Researcher: The target is a bacterial anaerobic ribonucleoside-triphosphate reductase-activating protein.

Target sequence: MELRIAGIISESVVDGPGYRFVVFAQGCRHACPGCHNPHTWDPAGGTAVRAEELLEQIKAARMLKGITITGGEPFLQPAPLAWLAREVKKLGLDVVTYSGYTWEDLLAMSQKKKDVKELLLGSDYLVDGPFILAEKDLELAFRGSSNQRILDVPQSLQTGRPVKAYFS

Starting minibinder: NQIEEQLATMPSDEERLRYLRLALRQTSERARAWEEALRTGRYPAGYAEYEIERARYLYRAAREAYERVRRRMGQ

A model of the two together, with the target as the first chain:
Amino acid sequence: MELRIAGIISESVVDGPGYRFVVFAQGCRHACPGCHNPHTWDPAGGTAVRAEELLEQIKAARMLKGITITGGEPFLQPAPLAWLAREVKKLGLDVVTYSGYTWEDLLAMSQKKKDVKELLLGSDYLVDGPFILAEKDLELAFRGSSNQRILDVPQSLQTGRPVKAYFS
Amino acid sequence: NQIEEQLATMPSDEERLRYLRLALRQTSERARAWEEALRTGRYPAGYAEYEIERARYLYRAAREAYERVRRRMGQ
Repeated sequence: MELRIAGIISESVVDGPGYRFVVFAQGCRHACPGCHNPHTWDPAGGTAVRAEELLEQIKAARMLKGITITGGEPFLQPAPLAWLAREVKKLGLDVVTYSGYTWEDLLAMSQKKKDVKELLLGSDYLVDGPFILAEKDLELAFRGSSNQRILDVPQSLQTGRPVKAYFS
Repeated sequence: NQIEEQLATMPSDEERLRYLRLALRQTSERARAWEEALRTGRYPAGYAEYEIERARYLYRAAREAYERVRRRMGQ
């Protein structure tokens, strides 16, 4: 399955809990409040890779707690990322997914788009919400602004409501 | 901050130093990458400036923790 990425980090310690394999998805269409230039990131940019090749790199890595799916907007490419997330979870690794969409947006999208639902189902944690400059807080763990939430995705799907989580 | 939260999960000061060396390198690299992005104008300036500021904040937190753990281990 083809995926466009801005890059990877094979062993990050700053993009989620523990040691993470990080996938930076290419492309973004969010108009972030407080952004002086509300332009989208080029979805045709970056590098095309096979999701299967990323999986092989993840299998070869040692000491990973999981993967982090971030970058532009992962939910613009939900099909290959959902496949990757499912395969990674079979390895006993967790999945943290970042999105500029809110939980509420993604839940609504998932009712119309099967691939969006599959990426949510493949995610253990979701960090939701756009970066909002006016709500910036440097002391927040794993988030940029106070509007963003760390959510337990299985619990949030079970209850239908956003259930907050903590990584540590 | 997230540096301190992650350190609290580790079983030894040896593992804390390994983590902190990686954190120092990775936050420094992140700051330089966003400084270049700011210079080229490829991204909105406010967003790039925020990313630089956050990377530098995490670098300082990791540096302070690194020095603390090193002193504890060296007595």

Every structure and outcome here is computed, not measured.

What do the binder substitutions Y43->M and Y50->F do? Loop residue Y43 touches target W41; Y50, in helix 3, contacts target F131, K136 and G144.

Modeller: The ranking hardly moves, so neither is kept. M43 meets target P38 instead, while F50 retains tyrosine's partners and adds L138. The hydroxyl looks dispensable.

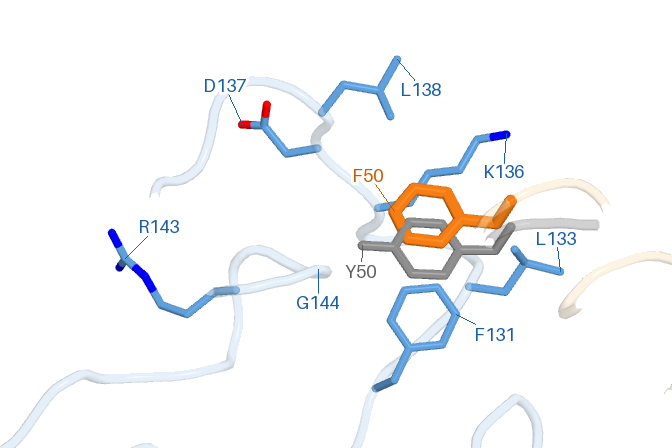
Binder Y50->F near target F131, K136 and L138, with the old side chain gray, the new orange and target residues blue. Only one of the repeated predictions is pictured each time, with dashes for its possible hydrogen bonds; the discussion ignores those that don't recur across predictions.

Researcher: And Y50->S with P44->Y, whose loop proline touches target C35?

Modeller: Again level with the start. Y44 contacts target P33, and little S50 reaches only F131. Either the ring at 50 is not essential or the new tyrosine compensates.

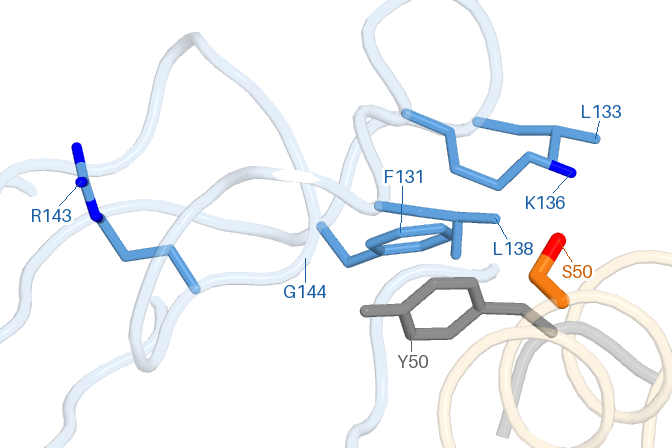
Y50->S near target F131 and K136.

Researcher: Next, Q26->S and E53->Y. Q26, in helix 2, hydrogen-bonds to the target backbone at E11 and V13; E53, in helix 3, forms a salt bridge with target K136 and touches L138.

Modeller: This mutant ranks far worse. The binder shifts, and both the E11 hydrogen bond and that salt bridge disappear. Serine may be too short to span this target loop.

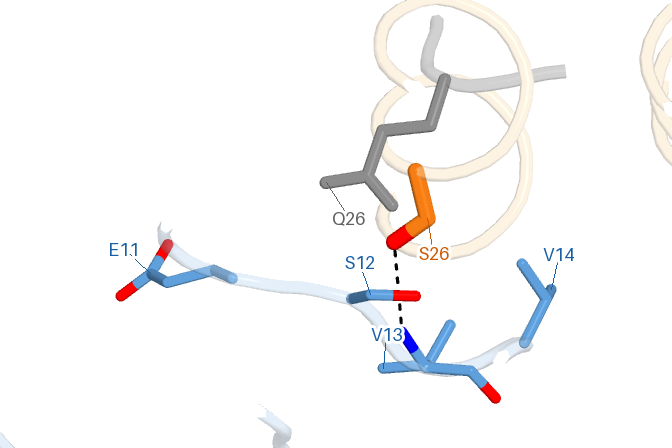
Q26->S beside target E11 through V14.

Researcher: What about A23->R and Y47->W? A23, in helix 2, grazes target V13 and V14; Y47, in helix 3, rests against target W41 and F131.

Modeller: The modelled interface deteriorates sharply. R23 hydrogen-bonds to target V13, but W47 trades its aromatic partners for G34, C35 and P38, and binder Q2 loses its backbone hydrogen bonds. The added bulk may unseat existing contacts.

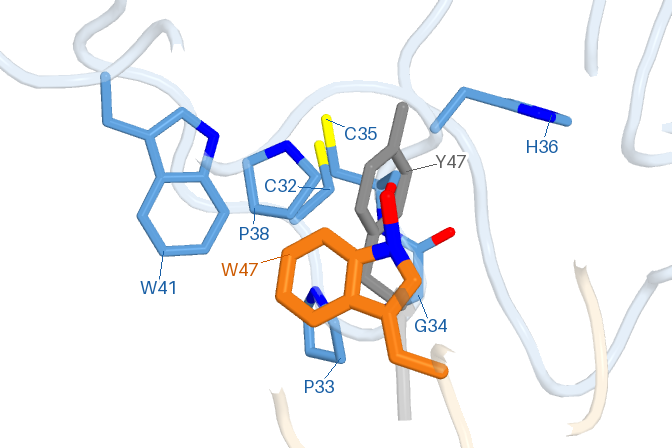
Y47->W near target G34, C35 and W41.

Researcher: Consider Q2->I and R30->F. Q2, in helix 1, hydrogen-bonds to the target backbone at V14 and F142; R30, in helix 2, pairs with target D15.

Modeller: The calculation disfavors them. The binder moves, with I2 against target V14 and F142, and F30 against I9 and V14. Nonpolar contact apparently cannot replace the lost hydrogen bonds and salt bridge.

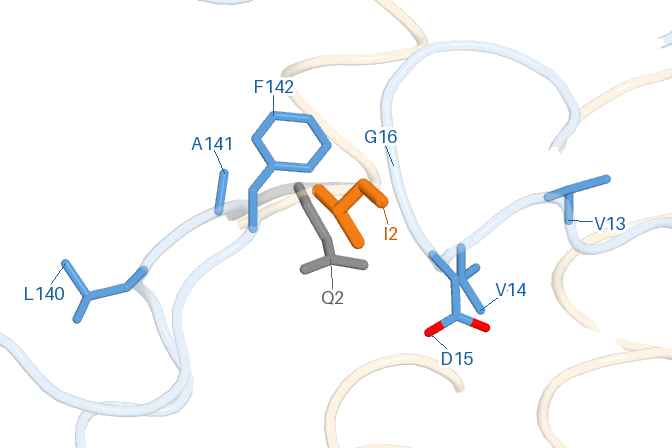
Q2->I near target V14 and F142.

Researcher: Y50->M with E53->K, both replacing neighbors of target K136?

Modeller: That ranks worse. M50 keeps target F131 and K136 but loses G144, while K53 puts a positive charge beside K136. Repulsion is a plausible cause, though it is not isolated.

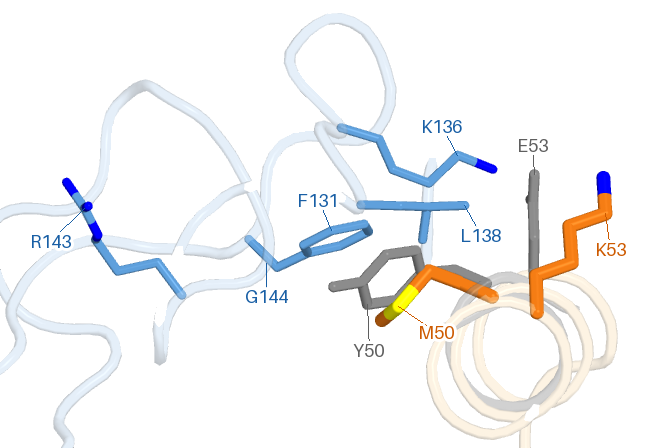
Y50->M and E53->K near target F131 and K136.

Researcher: How do Q2->W and E5->Y fare in helix 1? They replace the hydrogen-bonding glutamine and a glutamate that skims target A141.

Modeller: They are strongly disfavored. W2 contacts target V14, A141 and F142, and Y5 reaches F167 and S168. However, position 2 loses its hydrogen bonds, as does binder R54 with target L140 and R143, which probably outweighs the new packing.

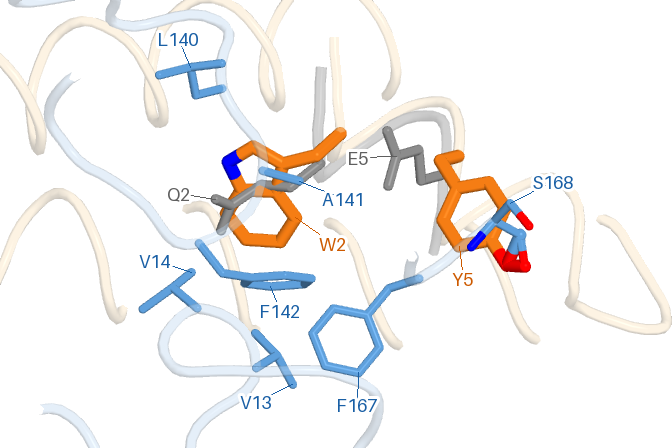
Q2->W and E5->Y near target V14, F142 and F167.

Researcher: Take A23->Q, at the fringe of target V13 and V14, with P44->R, by target C35.

Modeller: No real change, so the start remains the running best. Q23 hydrogen-bonds to the target's V13 backbone and R44 touches G34, but binder Q2 loses its bond to V14. Gains and losses may cancel.

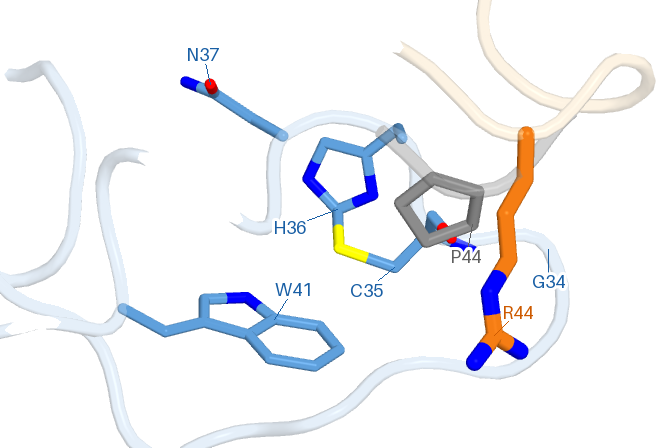
P44->R near target G34 and C35.

Researcher: What of R18->S and Q26->S in helix 2? R18 brushes target Y19 and M63, while Q26 holds the backbone at target E11 and V13.

Modeller: The ranking falls steeply. S18 has no lasting contact, and S26 scarcely reaches the loop. Both mutants carrying S26 fare badly, suggesting this position needs more reach, though each includes another substitution.

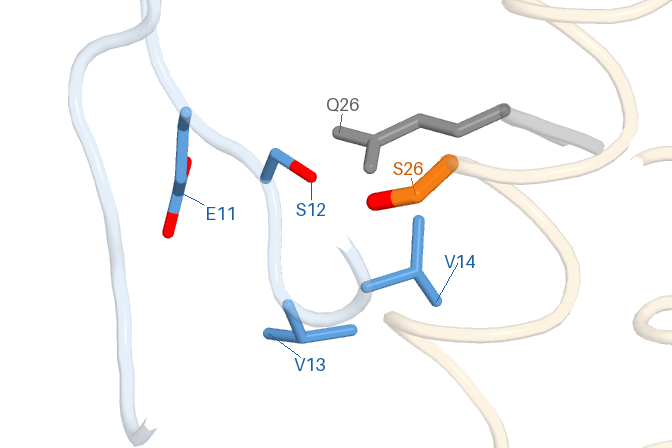
Q26->S facing target E11, S12 and V13.

Researcher: Now Y19->F and Y50->F. The binder's Y19, in helix 2, lies against target V13, and Y50 against F131, K136 and G144.

Modeller: The modelled interface improves, making this the running best. F19 keeps target V13, and F50 again adds L138. Dropping hydroxyls may suit these largely nonpolar patches. Since F50 brought no gain alongside M43, either F19 matters here or M43 masked a benefit.

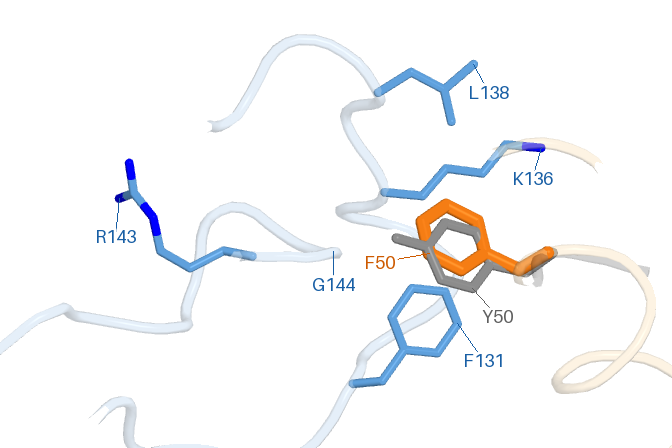
Y50->F among target F131, K136, L138 and G144.

Researcher: On that design, Q2->M and E5->H? Q2 still bonds to target V14 and F142, and E5 lightly touches A141 and F142.

Modeller: The pair ranks worse. M2 lies against target V14 and F142 without hydrogen bonds, and H5 finds no consistent partner. As with isoleucine and tryptophan, losing glutamine's amide is a likely cost.

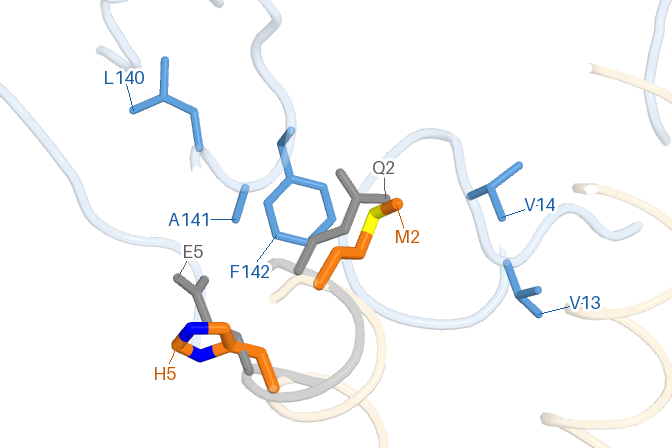
Q2->M and E5->H near target V14, A141 and F142.

Researcher: And E5->M with R42->Q? E5 skirts target A141 and F142, and loop residue R42 just reaches target N37.

Modeller: The calculation is indifferent, and neither is retained. M5 settles against target A141, while Q42 makes no persistent contact. Both positions seem peripheral.

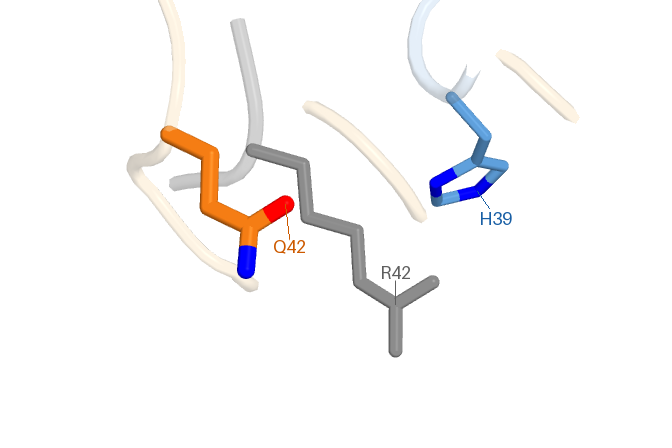
R42->Q near target H39, with the old binder overlaid on the new pose.

Researcher: What happens with Q6->E and F50->I? Q6, in helix 1, touches target P17 and F142; F50 contacts target F131, K136, L138 and G144.

Modeller: This mutant is heavily disfavored. E6 hydrogen-bonds to target G18 but leaves F142. I50 gains L133 while losing L138 and G144. Serine was tolerated at 50, so ring loss alone is a doubtful explanation; isoleucine's branching or the new charge may be responsible.

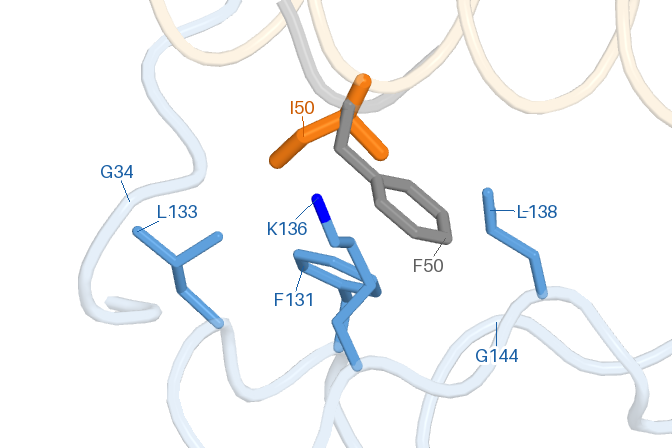
F50->I near target F131, L133 and L138.

Researcher: Y43->E and E53->L, replacing the tyrosine on target W41 and the glutamate paired with target K136?

Modeller: They tie, roughly, with the running best, which stays. E43 only grazes target T40, and L53 keeps L138. The salt bridge thus appears expendable, supporting repulsion as the trouble with K53.

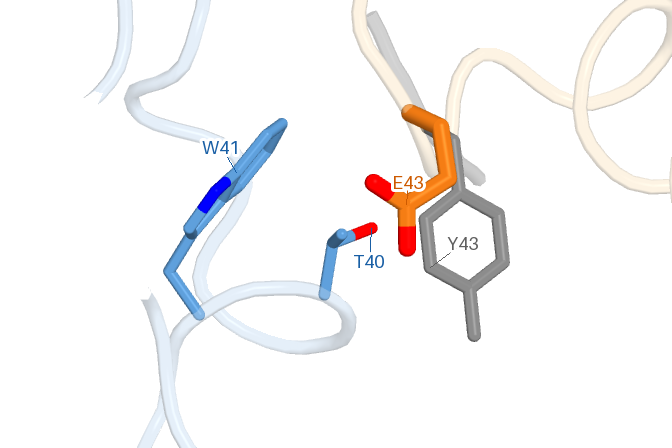
Y43->E near target T40 and W41.

Researcher: How about Q26->N and R54->K? Q26 bonds to the target backbone at E11 and V13; R54, in helix 3, touches target L138 but lacks its original hydrogen bonds in the running best.

Modeller: The calculation favors this mutant, and both substitutions carry forward. N26 preserves the hydrogen bonds and adds contact with target V14. K54 bonds to the target backbone at L138, L140 and R143. A shorter amide and a compact charged tip may fit these loops better, though their contributions cannot be separated.

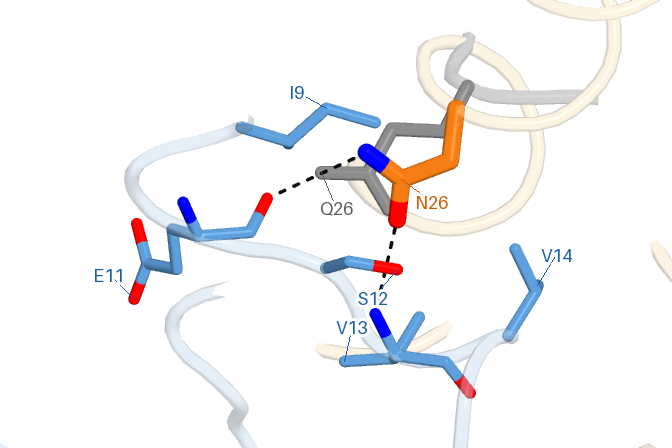
Q26->N beside target E11 through V14.

Researcher: And E5->R with F19->I? E5 is in faint contact with target A141, and F19 leans on target V13.

Modeller: The modelled interface deteriorates greatly. R5 has no stable partner. I19 touches the target's V13 and Y19, but the binder shifts, Q2 loses its hydrogen bonds and L22 leaves target V13. The ring at 19 may help seat the helices.

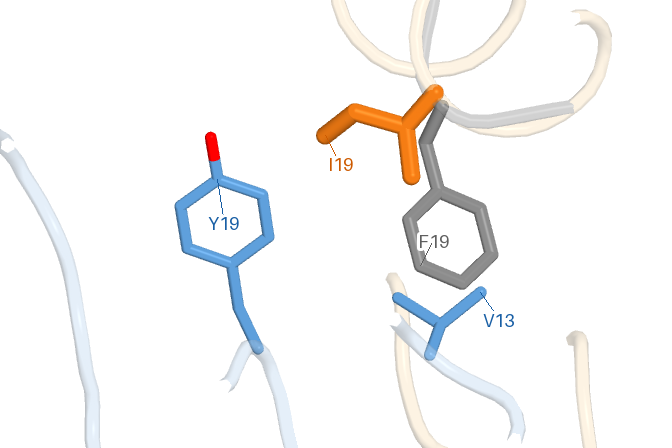
F19->I near target V13 and Y19, with the old binder overlaid on the new pose.

Researcher: Which design is best overall?

Modeller: The one combining Y19->F, Q26->N, Y50->F and R54->K. It ranks far better than the start, with a confidently predicted interface.

Final sequence: NQIEEQLATMPSDEERLRFLRLALRNTSERARAWEEALRTGRYPAGYAEFEIEKARYLYRAAREAYERVRRRMGQ

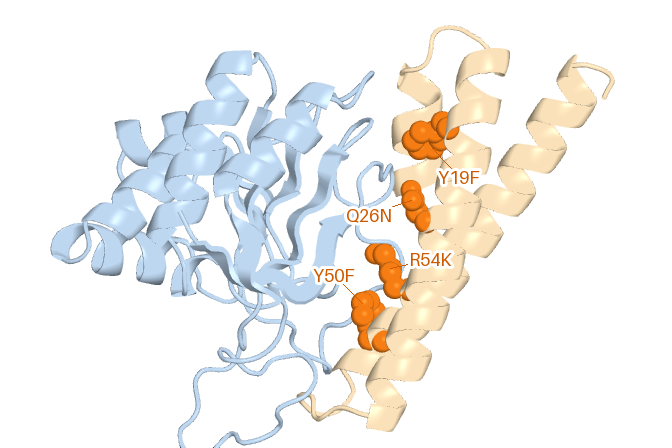
The final complex, target pale blue and binder pale orange, with changed side chains as orange spheres.

Researcher: What does this target want from a binder?

Modeller: The predictions favor polar side chains that hydrogen-bond to its loop backbones: binder Q2 to target V14 and F142, Q6 to V13 and G18, N26 to E11 and V13, and K54 to L138, L140 and R143. Around these, they favor aromatic packing, with binder F19 on target V13, Y47 on W41 and F131, and F50 against F131 and L138. The best design also keeps binder R30 paired with target D15.

Binder positions 42 to 44 look tolerant, and 53 accepts leucine. Because substitutions came in pairs, the warnings are inferences: avoid hydrophobic replacements at 2, serine at 26, tryptophan at 47, isoleucine at 19 or 50, and positive charge facing target K136.